Changing a nanobody against the spore protein Tlp

The target is small acid-soluble spore protein Tlp from Paenibacillaceae: MAKPDNRADNAEKIQNAIDNTRDNIQATNDYLDEHADEINGEELHNLKHKNEKRKRAIEGFEAEYQDEKNQ

The starting nanobody, numbered sequentially along its chain: QVQLQESGGGLVQAGGSLRLSCAASGRTFSIYPMGWFRQAPGKEREFVATISASRGSTYYTDSVKGRFTISRDNAKNTVYLQMNSLKPDDTAVYYCAAGDSYGGDPSRLSPDAYWGQGTQVTVSS

Here is the predicted structure of the unmutated complex.
């Protein structure tokens, strides 16, 4: 949303980053489920690793969001 | 592992519209967040819009809000940028990109992001 429904503030940016990263995690999980019979072990490992990095990123974003909200 | 090709650029009068397309190769299109960036002559490349991989959450730079719409069609492995109410300041080469943001900043992509070759958009007054 723009100002008054736009995205100018740090908290809004952080929330958008969280939402987008959750969407990306879900897309990768759906792909893994849909293509289970076609995915070799290297691809599976790489995609799970990418999702673990995304999960760690969300933890950092959530902490940052709480800091911004409590300012 | 992903190849991207933009199309739909061209010359258009101010106030006009264009729709850019970015065709992607590979079965993994659906797992990539997608974005559009642009670079005017003599300027740094700047973020325009991004769309997430799953539910299509979107985010836009302030200067294009309300005028540009990013969308994706995973069945066609294609991402679009509908550009309305074009202004001369929108003149640039527009690049399609696939990959995660770096540090949660949509203006910065991870170093392993994939990029297209670009399509020229020229808006005359």
């Amino acid at each position: 949303m723009a100002k008054p429904d736009n995205r100018a503030d740090n908290a809004e940016k952080i929330q958008n980053a969280i939402d987008n990263t959750r969407d990306n995690i879900q897309a990768t999980n759906d792909y893994l489920d849909e293509h289970a019979d076609e995915i070799n072990g290297e691809e599976l490992h790489n995609l799970k690793h990418k999702n673990e990095k995304r999960k760690r990123a969300i933890e950092g974003f959530e902490a940052e969001y709480q800091d911004e909200k409590n300012q | 592992q992903v190849q991207l090709q933009e199309s739909g650029g061209g010359l258009v009068q101010a106030g006009g519209s264009l729709r850019l397309s970015c065709a992607a190769s590979g079965r993994t299109f659906s797992i990539y967040p997608m974005g559009w960036f642009r670079q005017a002559p003599g300027k740094e490349r700047e973020f325009v819009a991004t769309i997430s991989a799953s539910r299509g959450s979107t985010y836009y730079t302030d200067s294009v809000k309300g005028r540009f719409t990013i969308s994706r069609d995973n069945a066609k492995n294609t991402v679009y940028l509908q550009m309305n109410s074009l202004k001369p300041d929108d003149t640039a080469v527009y690049y399609c990109a696939a990959g995660d943001s770096y540090g949660g900043d949509p203006s910065r992509l991870s170093p392993d992001a994939y990029w297209g070759q670009g399509t020229q958009v020229t808006v005359s007054s």

All structures and binding effects here are computed predictions, not experimental measurements.

Could S52T weaken the interaction with the target?

Result: Unlikely; it is predicted to strengthen it. In the binder's CDR2 loop, S52 lies against target N20 and D23 and hydrogen-bonds to D23, whereas threonine only grazes both. The backbone of binder A53 switches its hydrogen bond from target N24 to D23, that of binder S54 also bonds to D23, and binder R27 reaches target H35. The branched threonine may help by repositioning the loop. This mutant becomes the working design.

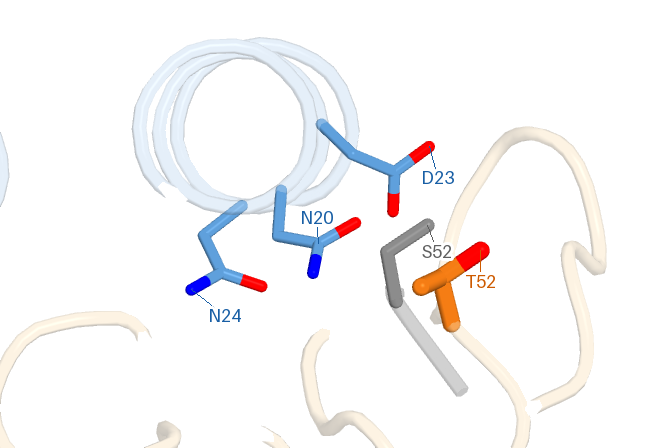
S52T beside target N20, D23 and N24, with the old side chain gray, the new one orange and target residues blue. Here and below, any dashes link polar atoms that lie close in one sampled model; the text follows the consensus of the predictions, so the two can differ.

Could P33L/Y59F boost the binder's affinity for the target?

Result: No, it is predicted to reduce binding greatly. The mutant cannot be placed reliably on the target. Before, P33 in CDR1 rests against target N24, and Y59 in CDR2 touches and hydrogen-bonds to target N20. Phenylalanine lacks the hydroxyl for that bond, a plausible cost, though the leucine could also be responsible. Neither change is kept.

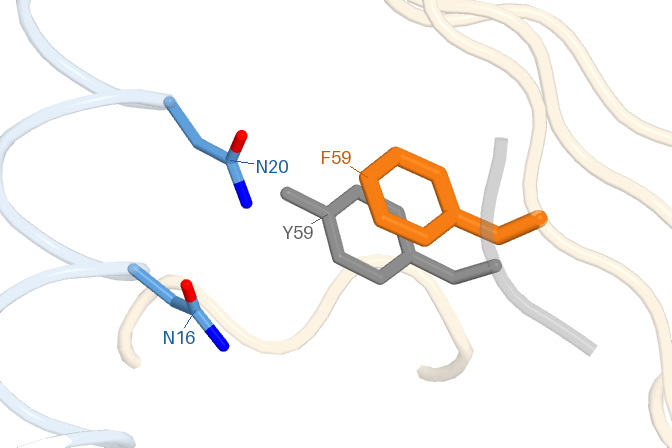
Y59F with target N16 and N20.

Does A53P/S57T make the binder bind the target better?

Result: Yes, predicted binding goes up. Both changes are in CDR2. A53 gives up its backbone hydrogen bond to target D23, while the new proline settles against target A27, a small nonpolar partner. Binder T52 now hydrogen-bonds to D23, and both it and S54 sit against that residue. Position 57 makes no lasting contact either way. Proline may hold the loop in a useful shape, but its effect is not isolated. Both changes join the working design.

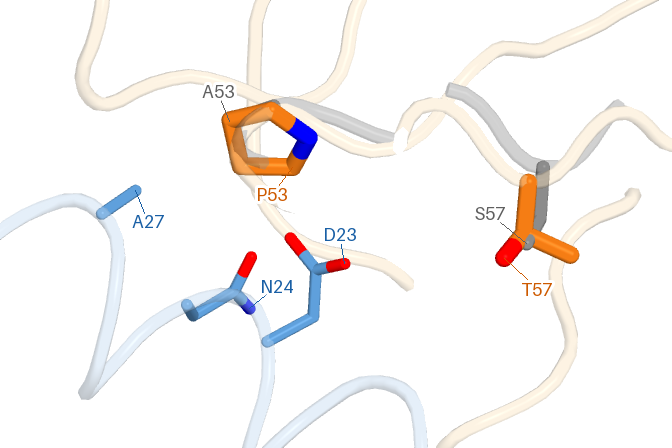
A53P/S57T with target D23, N24 and A27.

If S54T/T57I were made, would binding to the target suffer?

Result: Yes, binding is expected to suffer. Binder S54 fits against target D23, Q26 and A27, with a backbone hydrogen bond to D23. Threonine keeps that bond and adds others to D23 and A27, but stays closely packed only with Q26. I57 just brushes target N20, and binder R55 gains a salt bridge to D23. These contacts do not explain the decline, and the mutant is dropped.

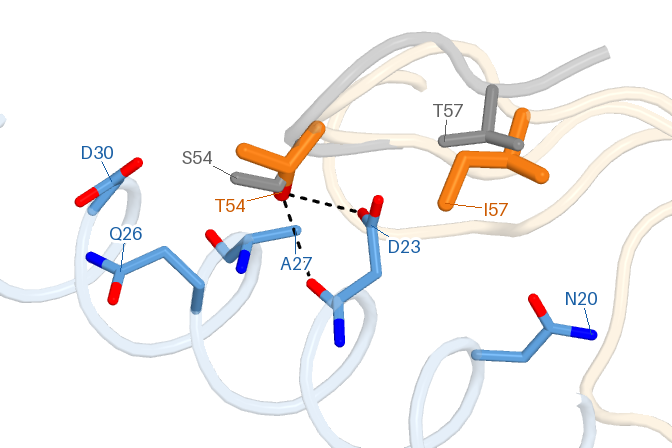
S54T/T57I with target N20, D23, Q26, A27 and D30.

Could P53W/P106G weaken the interaction with the target?

Result: Yes, it is predicted to weaken it severely, and no dependable complex emerges. Tryptophan may be too bulky for the spot where binder P53 meets target A27. P106 in CDR3 has no regular target contact, but a glycine there could loosen the loop. The working design keeps both prolines.

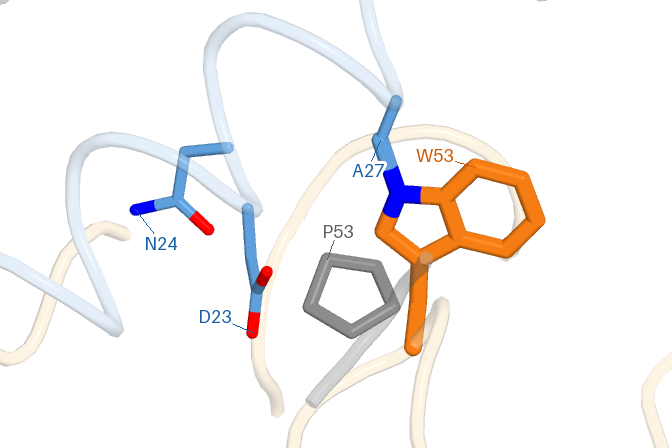
P53W with target D23, N24 and A27.

Could R27S boost the binder's affinity for the target?

Result: No, it is expected to reduce binding. In CDR1, R27 lies along target Y31 and H35, hydrogen-bonds to Y31 and forms a salt bridge with target E43. Serine retains only the hydrogen bond. This lone change suggests that arginine's reach and positive charge matter here, and R27 stays.

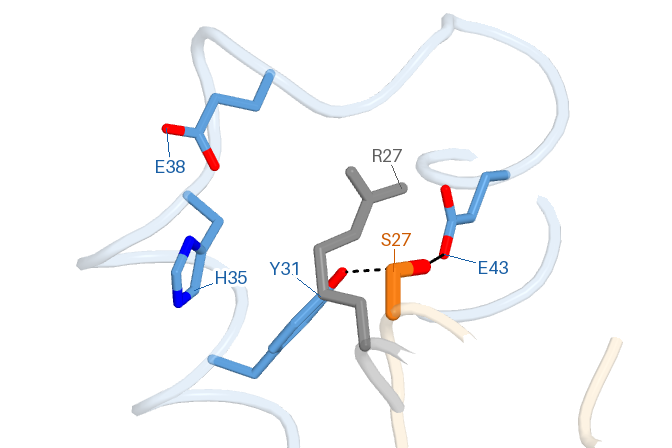
R27S with target Y31, H35, E38 and E43.

Does Y32H/G103S make the binder bind the target better?

Result: No, predicted binding stays about the same. Y32 in CDR1 and G103 in CDR3 only skim target K50 and F61, respectively, and their replacements make no lasting contact. Binder D100 gains a salt bridge to K50 while binder P33 leaves target N24, perhaps an even trade. The working design is unchanged.

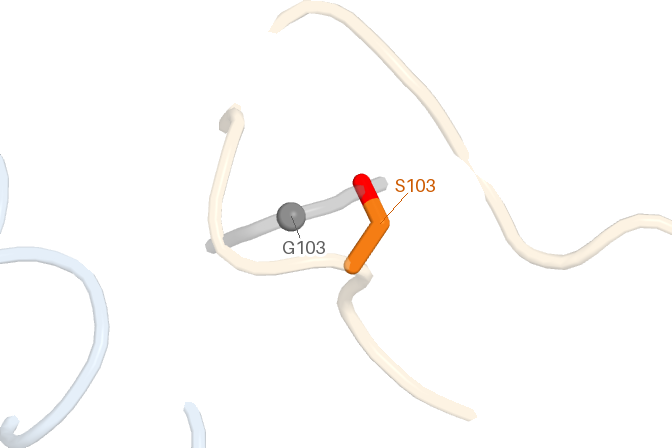
G103S, with no target residue close enough to be drawn.

If T52N/P53W were made, would binding to the target suffer?

Result: Yes, predicted binding would suffer badly. No convincing bound arrangement is found. Binder T52 normally touches target N20 and D23 and hydrogen-bonds to D23, with P53 against target A27. This second setback involving W53 fits the idea of crowding, although asparagine could also disturb the D23 bond. The pair is discarded.

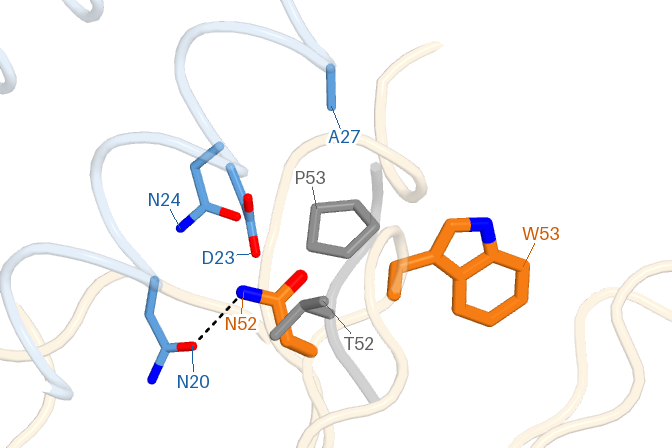
T52N/P53W with target N20, D23, N24 and A27.

Could Y32I weaken the interaction with the target?

Result: Yes, it is expected to weaken it a great deal. Binder Y32 has only a faint contact with target K50, isoleucine has none, and binder I31 gains one with target A27. So small a shift does not account for the loss. Since histidine was tolerated alongside G103S, a flat ring may support CDR1 better than a branched side chain. Y32 stays.

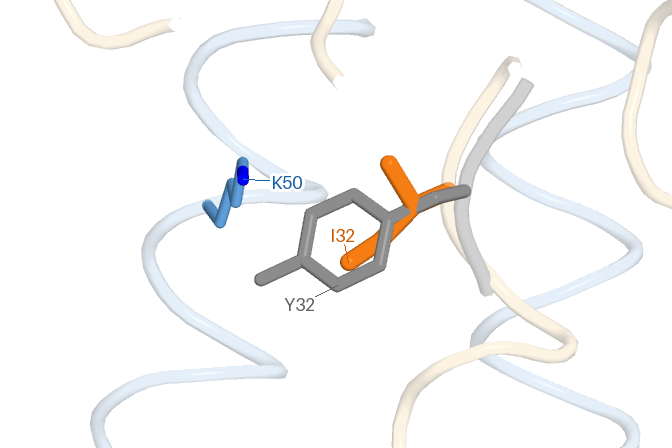
Y32I with target K50.

Could I31S/P106K boost the binder's affinity for the target?

Result: No, it is predicted to cut binding sharply, leaving the binder's position uncertain. I31 in CDR1 supplies a nonpolar surface for the ring of target Y31, which a small polar serine would struggle to match. P106 makes no regular contact, but replacing it could reshape CDR3. Either change might be the cause, and neither is kept.

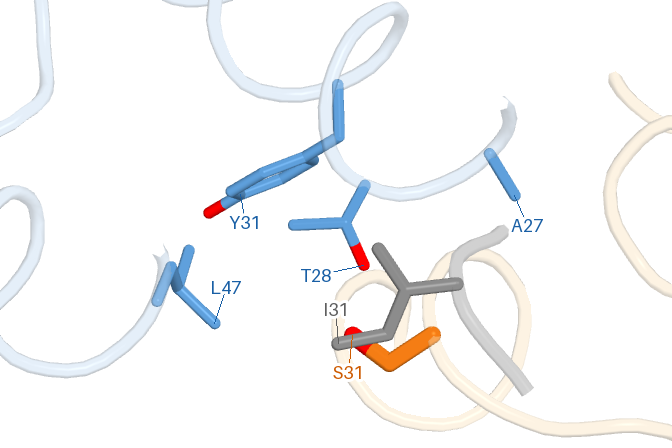
I31S, laid onto the earlier design's pose, with target A27, T28, Y31 and L47.

Does P53L/Y59G make the binder bind the target better?

Result: No, it is predicted to bind far worse, with no trustworthy placement. Glycine removes the ring that binder Y59 lays against target N16 and N20, along with its hydrogen bond to N20. Leucine also puts a larger side chain where P53 meets target A27. Both are plausible costs, and the working design stands.

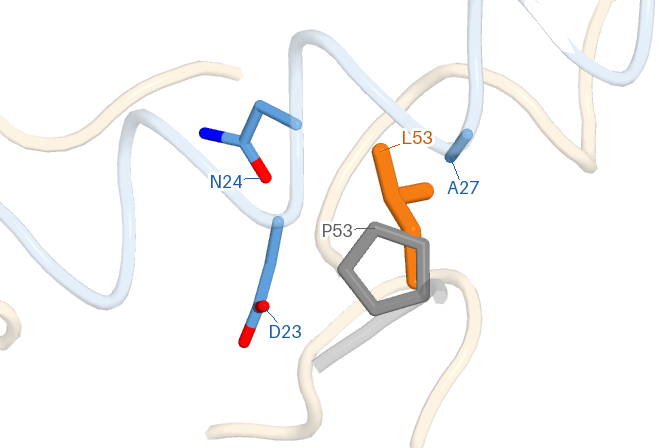
P53L with target D23, N24 and A27.

If T28R/S101L/L109M were made, would binding to the target suffer?

Result: No, predicted binding would actually improve. In CDR1, arginine keeps the contact binder T28 has with target Y31 and adds a salt bridge to the acidic target E43. In CDR3, S101 has no stable partner, but the longer leucine reaches target N20. Position 109 makes no lasting contact before or after. Backbone hydrogen bonds also appear from binder I31 to target N24 and from binder G104 to target N20. The credit cannot be divided, and all three changes enter the working design.

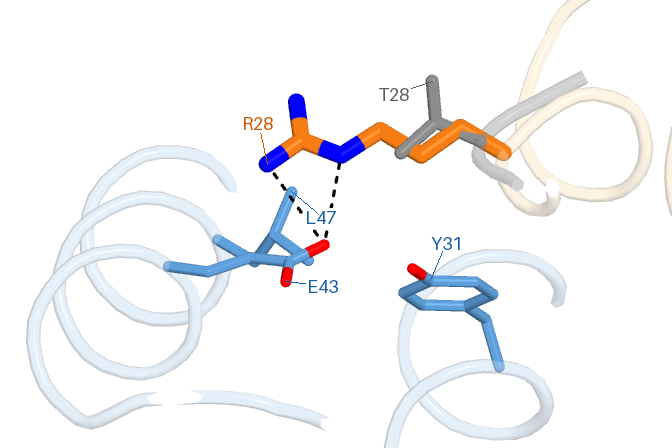
T28R with target Y31, E43 and L47.

Could R27I/G104R weaken the interaction with the target?

Result: Yes, it is predicted to weaken it. Isoleucine loses all of binder R27's contacts with target Y31, H35 and E43. In CDR3, R104 trades glycine's backbone bond to target N20 for contacts with target K13 and I14 and a salt bridge to E64. Binder I31 also loses its bond to target N24, and binder Y59 leaves target N16. The gains apparently fail to cover the losses, in keeping with R27S, so the mutant is set aside.

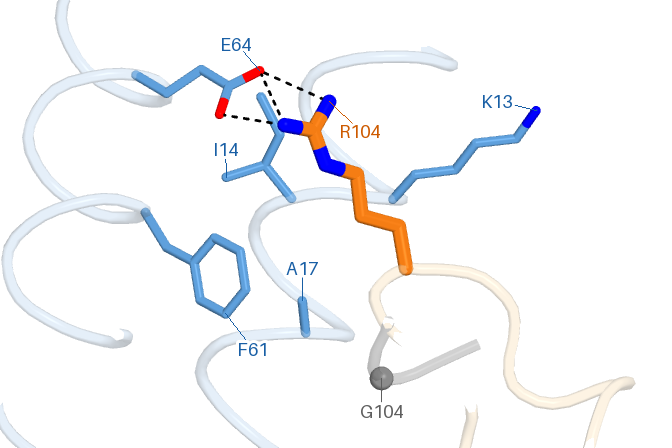
G104R, with the old binder laid onto the new pose, beside target K13, I14, A17, F61 and E64.

Could R27S/P53L boost the binder's affinity for the target?

Result: No, computed binding drops steeply, and no reliable complex forms. The changes replace binder R27, which grips target Y31, H35 and E43, and P53, which sits against target D23 and A27. R27S alone cost less in an earlier design, hinting that leucine at 53 adds its own penalty. Neither is carried forward.

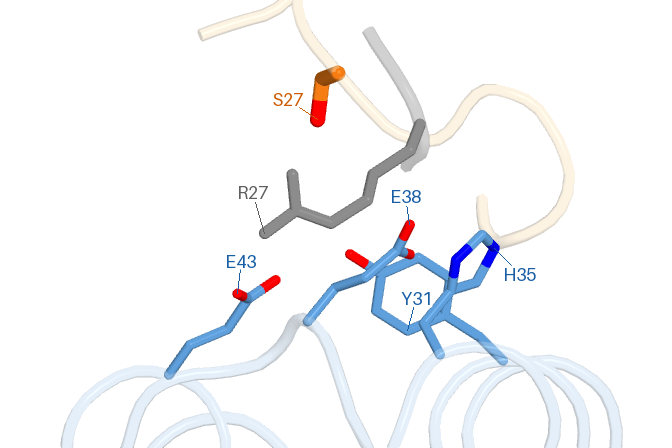
R27S, laid onto the earlier design's pose, with target Y31, H35, E38 and E43.

Does R55H/G56R/G104H make the binder bind the target better?

Result: No, predicted binding is much worse. In CDR2, R55 has a backbone bond to target D23 and G56 grazes it; neither replacement holds a contact. Binder S54 gains a hydrogen bond to D23 but loses its close fit with D23 and Q26, and binder I31 loses its bond to target N24. H104 keeps the backbone bond to target N20, touches A17 and F61 and hydrogen-bonds to T21. Disturbing CDR2 may outweigh those additions, and the mutant is dropped.

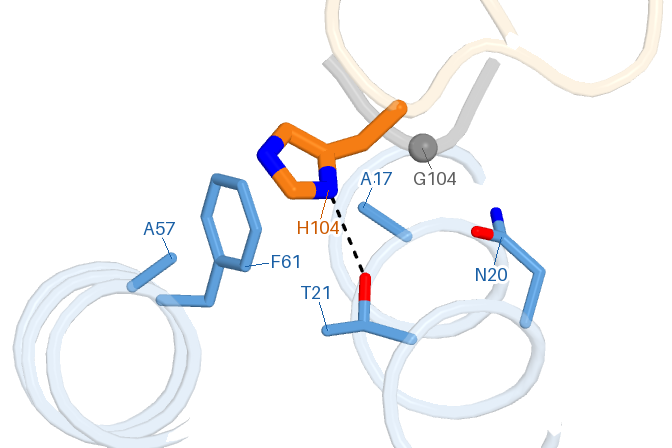
G104H with target A17, N20, T21, A57 and F61.

If T52H/D100Y were made, would binding to the target suffer?

Result: Yes, binding is expected to suffer heavily. The binder has no well-defined position on the target. D100 in CDR3 forms salt bridges with target K50 and R54, which neutral tyrosine cannot make. Histidine meanwhile puts a ring where the compact binder T52 bonds to target D23. Either could be damaging, and both original residues stay.

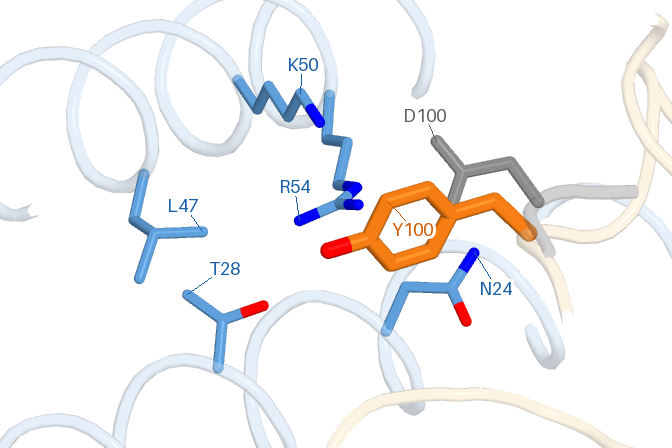
D100Y with target N24, T28, L47, K50 and R54.

Could P33M/G103K weaken the interaction with the target?

Result: Unlikely; it should strengthen it, according to the prediction. Binder position 33 only brushes target N24 before and after, and position 103 remains in similarly light contact with target A17 and F61. Binder I31 even loses its backbone bond to N24. The contacts leave the gain unexplained. Both changes join the working design.

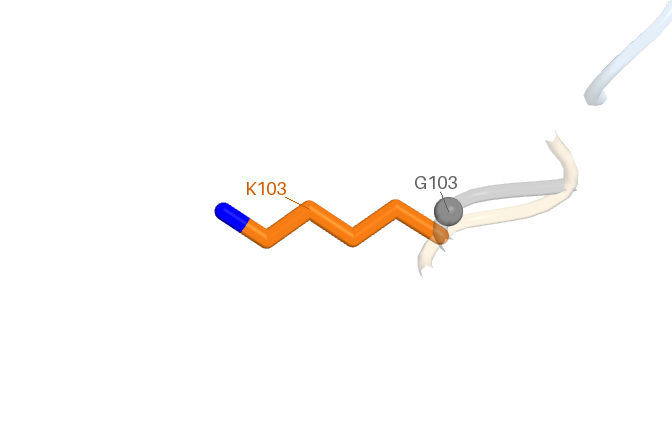
G103K, with no target residue near enough to be drawn.

Could Y59N/L101W boost the binder's affinity for the target?

Result: No, it is predicted to reduce binding considerably. Binder Y59 touches and hydrogen-bonds to target N20, and the shorter asparagine does neither. W101 still rests against N20, as leucine does. Losing the tyrosine is the more visible cost, though tryptophan's bulk may contribute. The pair is not kept.

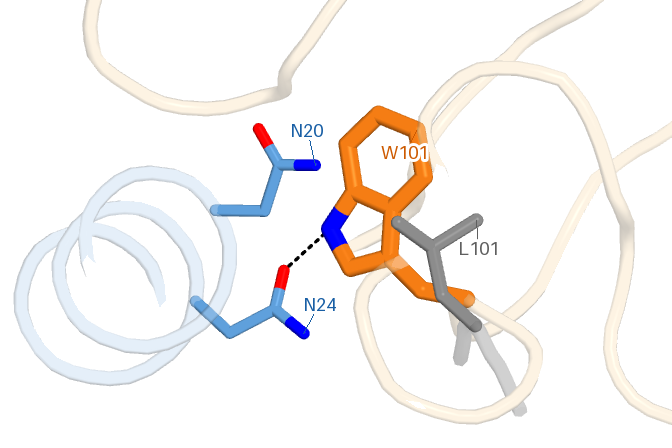
L101W with target N20 and N24.

Does R28T/M33P/M109P make the binder bind the target better?

Result: No, modelled binding falls a long way. Binder positions 28 and 33 return to their starting residues: threonine keeps the contact with target Y31 but loses the salt bridge to E43, and proline sits more firmly against target N24. Position 109 has no regular contact either way, though proline could strain CDR3. The lost charge pairing may be only part of the cause. The working design is retained.

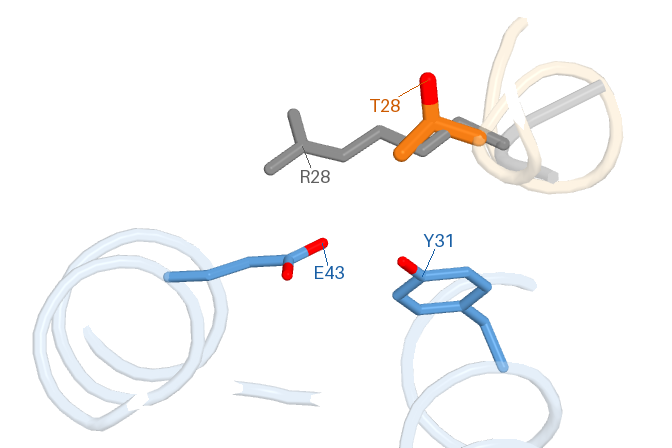
R28T with target Y31 and E43.

The best design carries T28R/P33M/S52T/A53P/S57T/S101L/G103K/L109M and is predicted to bind far better than the starting nanobody, with a confidently modelled interface.

Its sequence: QVQLQESGGGLVQAGGSLRLSCAASGRRFSIYMMGWFRQAPGKEREFVATITPSRGTTYYTDSVKGRFTISRDNAKNTVYLQMNSLKPDDTAVYYCAAGDLYKGDPSRMSPDAYWGQGTQVTVSS

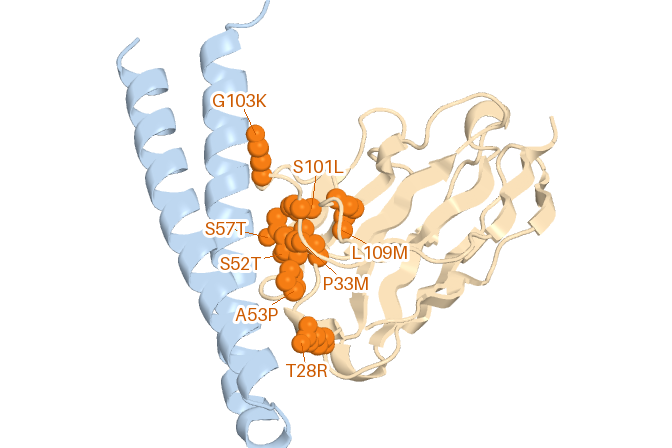
The whole final complex, with the target pale blue, the binder pale orange and side chains that differ from the start as orange spheres.

What does this target want from a binder?

The predictions favor three loops gripping a largely helical surface. In CDR1, they favor long, positive side chains at 27 and 28 to pair with target E43, with both arginines and the nonpolar I31 lying against target Y31. In CDR2, they favor compact residues at 52 to 54: T52 and the backbones of S54 and R55 hydrogen-bond to target D23, while P53 fits against target A27. Target N20 is held by the ring and hydroxyl of binder Y59, the nonpolar L101 and the backbone of G104. An acidic residue at binder position 100 complements target K50 and R54.

Single changes argue against serine at binder position 27 and isoleucine at 32. Less certainly, because the changes came in combinations, the predictions disfavor larger residues at 52 and 53 and replacing I31, R55, G56, Y59, D100, G104 or P106. Extra contacts alone are a poor guide, since some mutants gain them and still lose predicted affinity.